The target is a PhnB-like domain-containing protein.

Target sequence: MPDLNPYLSFRTDARPALEFYQSVLGGELGISVFGDFPDMVQDPSQQDLVMHGQLNTPDGLVLMASDTPDGMTYEKPQGISVSLSGNTQEVTQQVWDKLSEGATLTMPLDVPPWGGTFGMLVDRFGIAWRLHGDPE

Starting nanobody, numbered sequentially along the chain: DVQLVESGGGLVQAGGSLGLSCAASGTFKNVFYMGWYRQAPGKQREMVATSSSSGKKYYADSAKGRFTISRDNAKNTVYLQMNSLKPEDTAVYYCNYIEFPNRFDPLNYWGQGTQVTVSS

Structure prediction before any mutation:
């Protein structure tokens, strides 16, 4: 079966970012570093960089991430956000409270005219999020 | 074909006050936020204050206690009362409306900006 999920690129912050997302969403975190594959990077200071990290949440959501070794181009993400929807307003508020620690709120979580809750933020690692809480 | 027009900017001495207003032309439905942002030279645009359709008001830390946002939904108008102004408040102030006509696409509308200059 094909899968589709976010893959987040970081300069060097992939591990702390994934650990943070695990603390917010729960689940199982697996990390492989470049040092596990000796021919990929030669610089010892870069061997602990994340080559591939994956968070599998209890609800079956998947986030992947990696770092960018020297010699590869890194660009801060623009024009994209991770959307989390389908939770109740209460669960959405709980996720928001954790995710907003150290964040820049671009649209505070509140009740839009049609009900439910909606908010947008850029988290402390520079990842843009939008959260939708169902009106039930 | 919606336009937002700010007014009330100008030059004021430190410690003084200014009232900004922003009126919208055209018809809005489902306005989620009406608010104010500012941009000082060499800096990124930042939120100053915004008011949600639920009646809640949100302020940047730099504005709390000195600025008061209010909105008049019948007139599609948002106001910012700025008291105890400091030279650091010097910026172009932009009105921002967020219309959320469906569950998927919030629409941002921006005014042209009004200059606020606070002299020491």
């Amino acid at each position: 079966m094909p899968d589709l999920n976010p893959y987040l690129s970081f300069r060097t912050d992939a591990r702390p970012a994934l650990e943070f997302y695990q603390s917010v969403l729960g689940g199982e975190l697996g990390i492989s570093v470049f040092g596990d594959f000796p021919d990929m990077v030669q610089d010892p200071s870069q061997q602990d960089l994340v080559m591939h990290g994956q968070l599998n949440t209890p609800d079956g959501l998947v986030l992947m991430a990696s770092d960018t070794p020297d010699g590869m181009t890194y660009e801060k993400p623009q024009g994209i956000s991770v959307s989390l929807s389908g939770n109740t307003q209460e669960v959405t508020q709980q996720v928001w409270d954790k995710l907003s620690e150290g964040a820049t709120l671009t649209m505070p979580l509140d009740v839009p005219p049609w009900g439910g809750t909606f908010g947008m933020l850029v988290d402390r690692f520079g990842i843009a999020w939008r959260l939708h809480g169902d009106p039930e | 074909d919606v336009q937002l027009v700010e007014s009330g900017g100008g030059l004021v001495q430190a410690g003084g006050s200014l009232g900004l207003s922003c009126a919208a032309s055209g018809t809005f439905k489902n306005v989620f936020y009406m608010g104010w942002y500012r941009q000082a030279p060499g800096k990124q645009r930042e939120m100053v204050a915004t008011s949600s359709s639920s009646g809640k008001k949100y302020y940047a830390d730099s504005a709390k206690g000195r600025f008061t946002i209010s909105r008049d939904n019948a007139k599609n108008t948002v106001y910012l009362q700025m008291n105890s102004l400091k030279p650091e408040d010097t910026a172009v102030y932009y009105c921002n409306y967020i219309e959320f006509p469906n569950r998927f696409d919030p629409l941002n509308y921006w005014g042209q900006g009004t200059q606020v200059t606070v002299s020491s």

Every structure and outcome described here is a computed prediction, and none has been measured in an experiment.

Would swapping the starting nanobody for the F32D variant improve our hit against the target? No, the prediction is a large setback. Phe32 in the binder's CDR1 lies against the target's Met107, Asp110, Val111, Pro112, Pro113 and Phe118, and with aspartate there the binder cannot be placed reliably. A short, charged side chain probably suits this mostly nonpolar patch poorly, and Asp110 may repel it. The starting design remains the parent sequence, the best so far and the basis for the next step.

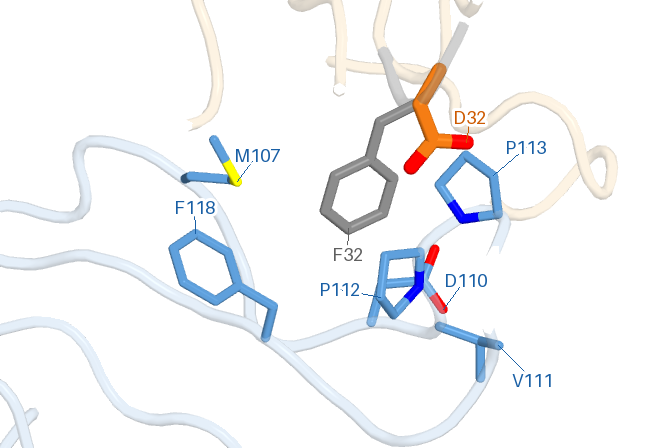
F32D is shown with the old side chain in gray, the new one in orange and target residues, including Met107, Asp110 and Phe118, in blue. Only one of the repeated predictions is pictured each time, with dashes for its possible hydrogen bonds; a bond that most other predictions lack is treated as absent in the text.

Is the nanobody a worse binder after N108E? No, it is predicted to bind better. Neither asparagine nor glutamate at this CDR3 position keeps a steady hold on the target, so the contacts do not explain the gain. N108E enters the parent sequence.

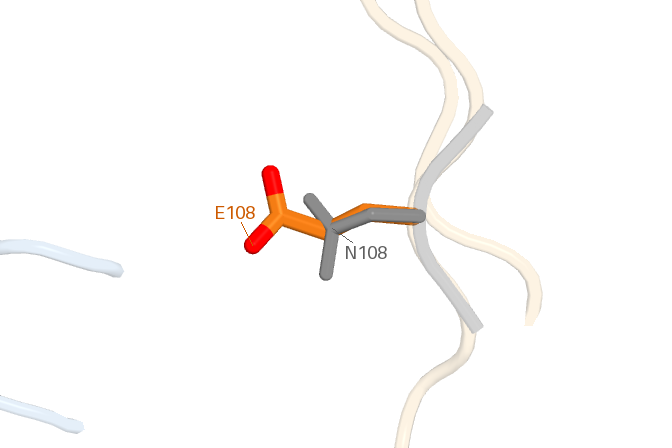
N108E is shown with no target residue close enough to draw.

If Y33L/S53E were made, would binding suffer? Yes, predicted binding suffers badly, and both substitutions are dropped. In the parent sequence, Tyr33 in CDR1 rests on the target's Met107 and Pro108 and hydrogen-bonds to the Pro108 backbone, while Ser53 in CDR2 bonds to the backbone of target Val111. The variant has no dependable binding geometry. Losing the flat ring, or bringing a negative charge near target Asp110, could each be responsible.

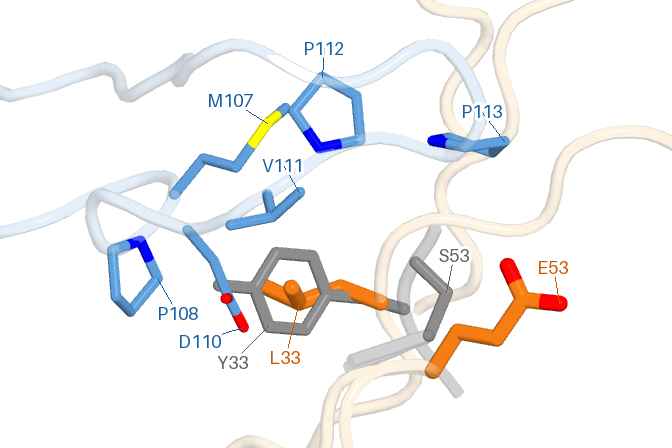
Y33L/S53E appears beside target residues including Met107, Pro108, Asp110 and Val111.

Would trading the parent sequence for Y33F/S52A give a better hit? Yes, this is a predicted improvement, and both substitutions are kept. Phe33 still covers the target's Met107 and Pro108, and Ala52 in CDR2 still touches target Asp110, although each position gives up a hydrogen bond. Binder Thr50 gains contact with Pro108, and binder Arg103 exchanges a salt bridge to target Asp134 for packing on Pro135. Close nonpolar fit may matter more here than the two hydroxyls, though neither substitution is tested alone.

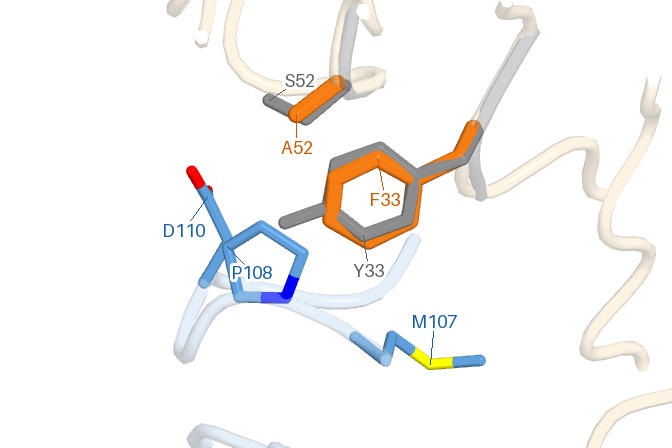
Y33F/S52A is drawn with target Met107, Pro108 and Asp110.

Does S53E/Y58L/N102M make a worse binder than the parent sequence? Yes, it is expected to bind far worse and is discarded. The binder's Tyr58 in CDR2 had packed against target Pro108 and Asp110, with hydrogen bonds to Asp110 and the Leu109 backbone. Its Ser53 had bonded to target Val111, and the backbone of its CDR3 Asn102 to target Trp114. No convincing complex emerges for the variant. Leucine cannot reproduce tyrosine's side-chain hydrogen bonds, a plausible cost, but S53E also features in an earlier setback.

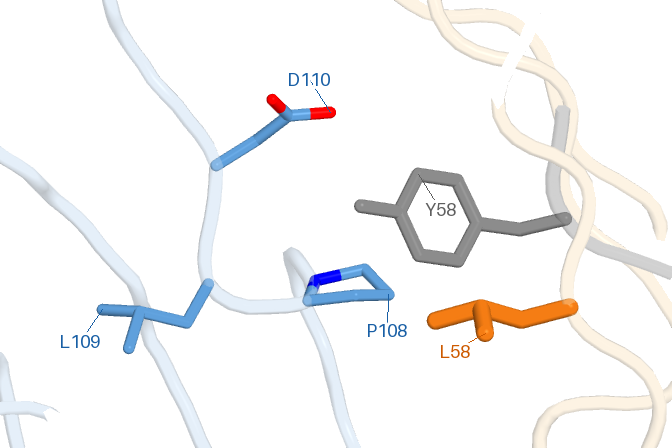
Y58L is shown near target Pro108, Leu109 and Asp110.

Would binding suffer under F33Y/Y58H/D105A? Yes, modelled binding falls sharply, so the parent sequence stands. The substitutions alter the binder's ring on target Met107 and Pro108, replace its well-connected Tyr58, and remove the charge that pairs CDR3 Asp105 with target Arg130. The variant's placement is too uncertain to read contacts from. Tyrosine at 33 is tolerated in the starting design, which casts more suspicion on the other two changes.

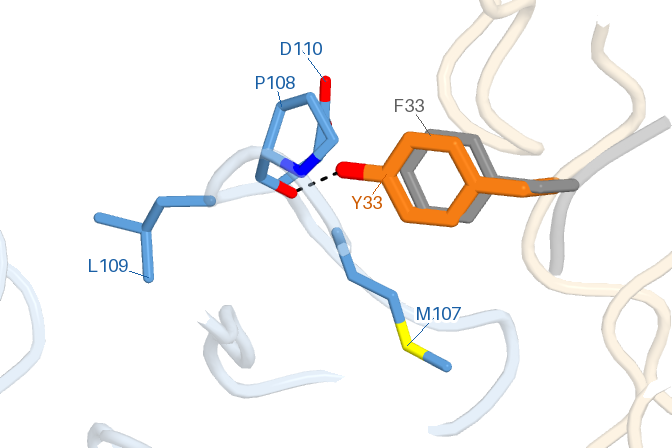
F33Y is shown against target Met107, Pro108, Leu109 and Asp110.

Would moving to R103Q/P106G improve the hit? No, it is a predicted setback and is not adopted. In CDR3, Gln103 keeps arginine's contact with target Trp114 but loses Pro135, while Gly106 gives up proline's packing on target Met107 and Phe118. Binder Ser53 and Phe100 lose contacts too. Glycine removes nonpolar surface and adds flexibility, which may loosen the loop.

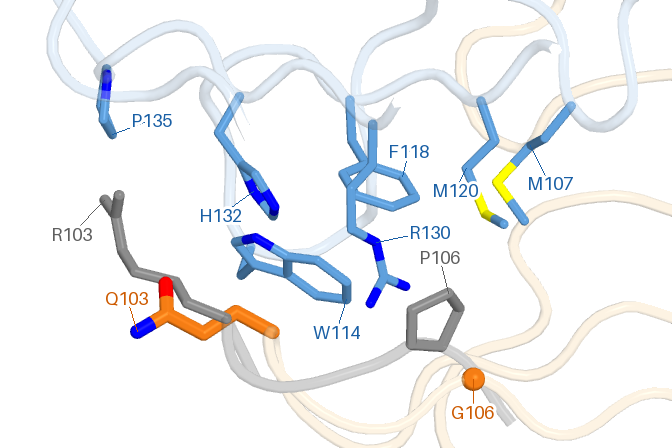
R103Q/P106G appears with target residues including Met107, Trp114, Phe118 and Pro135.

Is the binder weaker after F100W/P106L? Yes, it is predicted to be much weaker, and the pair is set aside. Trp100 in CDR3 meets the target's Pro112, Trp114 and Phe118 as phenylalanine does, but the backbone hydrogen bonds from binder positions 100 and 102 to Trp114 disappear. Leu106 only grazes target Met107 and lacks proline's contact with Phe118. Although framework Tyr37 gains a bond to the backbone of target Thr106, the pattern suggests that the bulkier pair unseats CDR3.

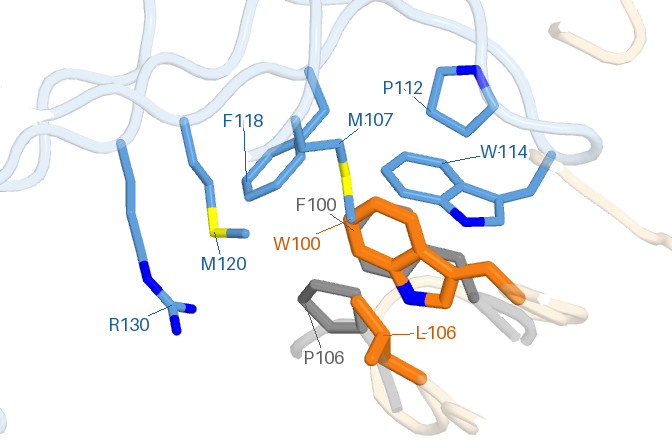
F100W/P106L is drawn among target residues including Met107, Pro112, Trp114 and Phe118.

If S54T/I98V/P106L were made, would binding suffer? No, predicted binding improves, and all three substitutions join the parent sequence. Thr54 in CDR2 keeps serine's hydrogen bond to target Asp110 and adds packing on Asp110 and Val111. In CDR3, Val98 stays on target Met107, while Leu106 covers target Met107 and Phe118 and extends to Met120. Framework Tyr37 and Met47 gain contacts with target Thr106 and Pro108, respectively, while binder Phe32, Ser53 and Arg103 each lose one. Added nonpolar contact may explain the net gain, though no single substitution can claim it. Leucine appears to fit at 106 in this setting, with phenylalanine still at 100.

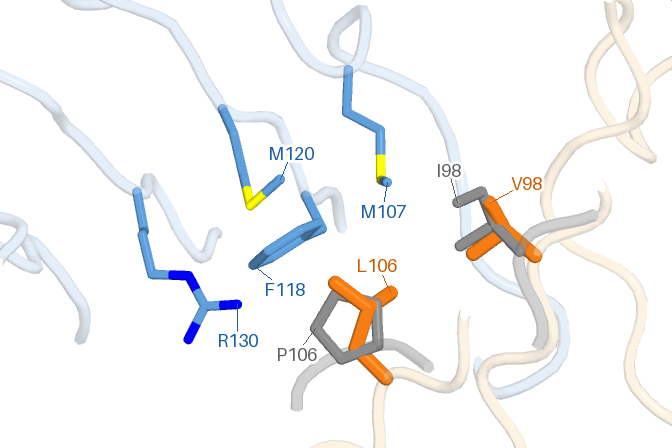
I98V/P106L is shown with target Met107, Phe118, Met120 and Arg130.

Would the F32H variant be a better hit than this parent sequence? No, the computed result is a setback, so Phe32 stays. Histidine hydrogen-bonds to target Asp110 but gives up phenylalanine's broad packing, including that on target Met107, Val111, Pro112 and Phe118. Binder Ala52 and Thr54 also lose their hold on Asp110. One polar bond, even with some new packing by binder Phe33 and Phe100, seems a poor exchange for a well-seated nonpolar ring.

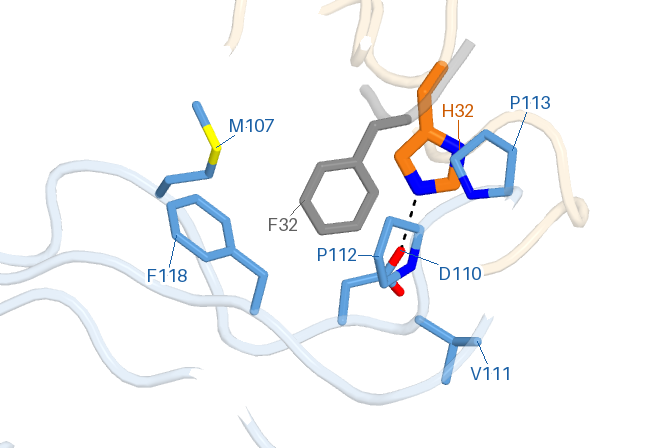
F32H appears beside target residues including Met107, Asp110, Pro112 and Phe118.

Is the nanobody a worse binder with K57L/E99D/F100W? Yes, it is predicted to bind worse, and none of these is kept. Positions 57 in CDR2 and 99 in CDR3 have no lasting target contact before or after. Trp100 retains the packing on target Pro112, Trp114 and Phe118, but both backbone hydrogen bonds to Trp114 vanish again, hinting that the larger ring displaces the loop.

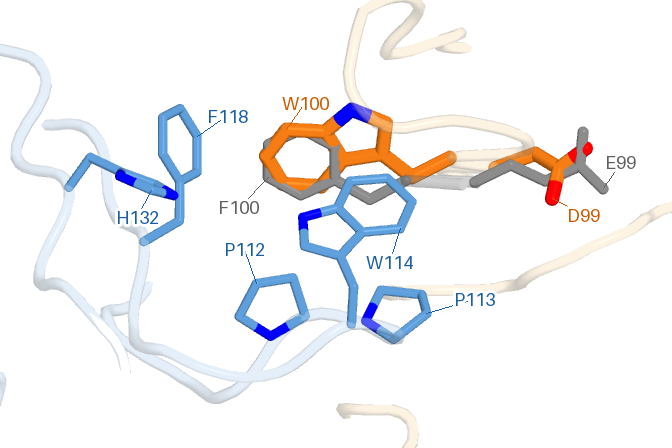
E99D/F100W is drawn with target residues including Pro112, Trp114 and Phe118.

Would F32W/S53I/V98G hurt binding? Yes, predicted binding suffers greatly, leaving the parent sequence unchanged. Binder Phe32 and Val98 had both pressed on target Met107, while binder Ser53 only brushed target Val111. The variant yields no trustworthy arrangement on the target. Tryptophan may crowd the site at 32 and glycine may leave a gap at 98, but the effects cannot be separated.

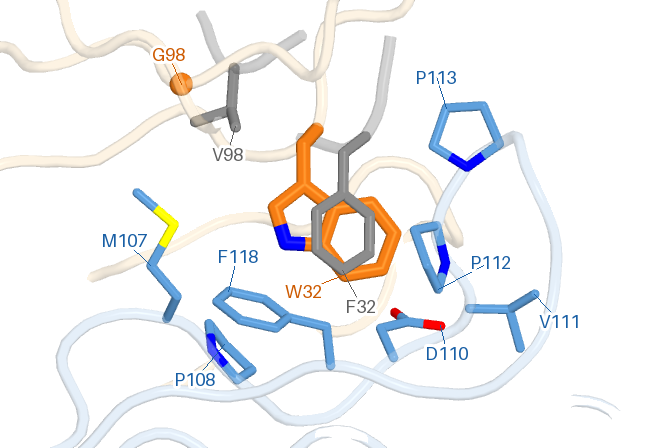
F32W/V98G is shown near target residues including Met107, Asp110 and Phe118.

Would switching to F33W/F100W improve our hit? No, it is a large predicted setback, and both phenylalanines stay. Binder Phe33 sits on target Met107 and Pro108, and binder Phe100 on target Pro112, Trp114 and Phe118. With both rings enlarged, the complex cannot be modelled with confidence, perhaps because one or both sites lack room for tryptophan.

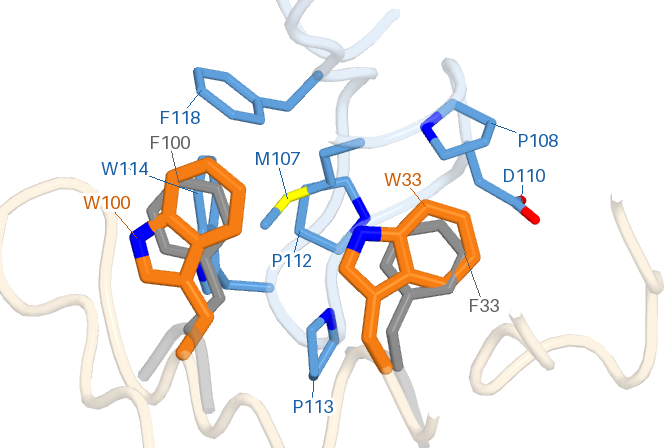
F33W/F100W appears with target residues including Met107, Pro108, Trp114 and Phe118.

Does V31I/F100W/E108M bind worse than the parent sequence? Yes, far worse by prediction, and it is dropped. Position 31 in CDR1 just skims target Pro113 either way, and binder Met108 packs against target Met107, which glutamate hardly reaches. With Trp100, the two backbone bonds to target Trp114 are missing once more. That loss is a likely contributor, as is giving up the glutamate that helps on its own in the second step.

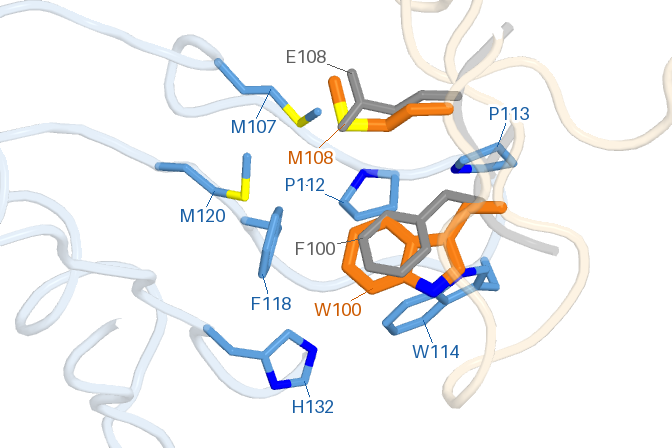
F100W/E108M is drawn beside target residues including Met107, Trp114, Phe118 and Met120.

If L106E were made, would binding suffer? Yes, computed binding drops steeply, so Leu106 remains. Glutamate forms a salt bridge with target Arg130 but abandons leucine's packing on target Met107, Phe118 and Met120. Because this substitution comes alone, it suggests that covering the greasy patch is worth much more than pairing with the charge beside it.

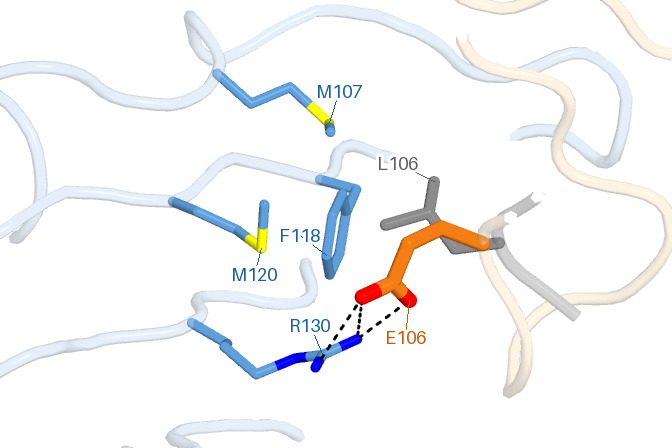
L106E is shown with target Met107, Phe118, Met120 and Arg130.

Would replacing the parent sequence with F32Y/Y58G/N102S improve the hit? No, the prediction is a severe setback, and the variant is rejected. It adds a hydroxyl to the binder's closely surrounded Phe32, strips away the Tyr58 side chain that engages target Pro108, Leu109 and Asp110, and alters a residue whose backbone bonds to target Trp114. No reliable binding mode is found. Losing Tyr58 is a plausible cause, though the other changes may contribute.

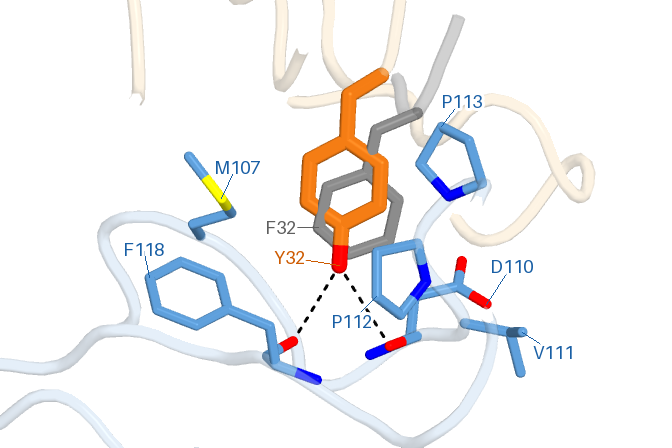
F32Y appears among target residues including Met107, Asp110, Val111 and Phe118.

Is the binder any worse after D105G? No, it is predicted to bind about the same, and the parent sequence keeps Asp105. This residue's earlier salt bridge to target Arg130 is absent in the current parent, and glycine makes no steady contact either, so there seems to be little to lose.

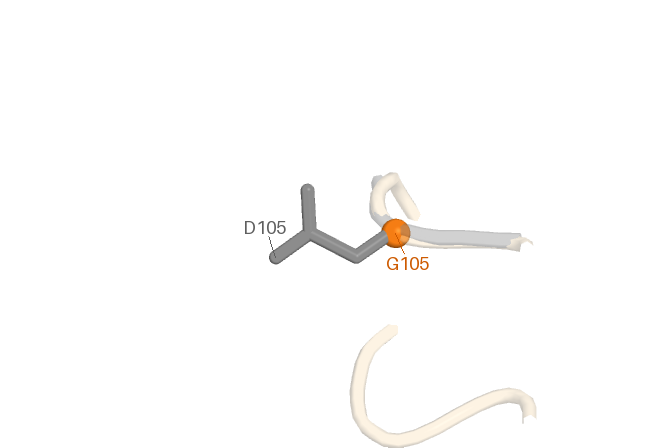
D105G is drawn without target residues, as none lies close enough.

Would binding suffer with V31I/K57L? No, it is expected to hold steady, and the substitutions are not carried forward. Binder position 31 only grazes target Pro113 as either valine or isoleucine, and neither lysine nor leucine at 57 engages the target. Both positions appear to be peripheral.

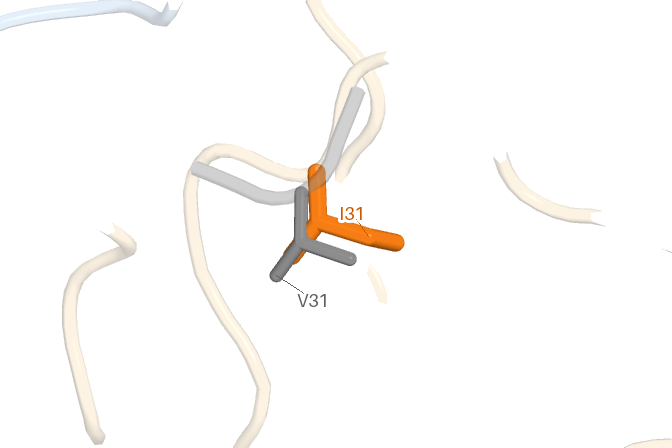
V31I is shown with no target residue near enough to include.

The best design overall carries Y33F/S52A/S54T/I98V/P106L/N108E. It is predicted to bind far better than the starting nanobody, with moderate confidence in its modelled interface.

Final sequence: DVQLVESGGGLVQAGGSLGLSCAASGTFKNVFFMGWYRQAPGKQREMVATSASTGKKYYADSAKGRFTISRDNAKNTVYLQMNSLKPEDTAVYYCNYVEFPNRFDLLEYWGQGTQVTVSS

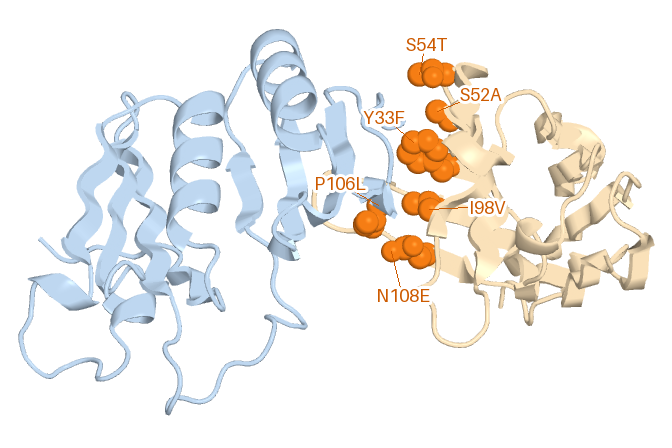
The whole final complex is shown with the target in pale blue, the binder in pale orange and the side chains that differ from the start as orange spheres.

The predictions favor a binder that covers the target's nonpolar surface around Met107, Pro108, Pro112, Trp114, Phe118 and Met120 with side chains of matching size. Phenylalanines at binder positions 32, 33 and 100 carry much of this packing, supported by valine at 98 and leucine at 106. Around target Asp110, the favored CDR2 combines a small Ala52 with Thr54 and Tyr58, which both pack and hydrogen-bond. The favored CDR3 keeps its backbone bonds from positions 100 and 102 to target Trp114, and has glutamate at 108 for reasons the contacts do not reveal. Binder positions 31, 57 and 105 tolerate the substitutions tried in the last two steps.

The predictions most clearly disfavor aspartate or histidine at 32 and glutamate at 106, even when a new hydrogen bond or salt bridge forms. Every variant with tryptophan at 32, 33 or 100, glycine at 98 or 106, glutamate at 53 or a replacement for Tyr58 also fares worse, although those substitutions are only tested alongside others.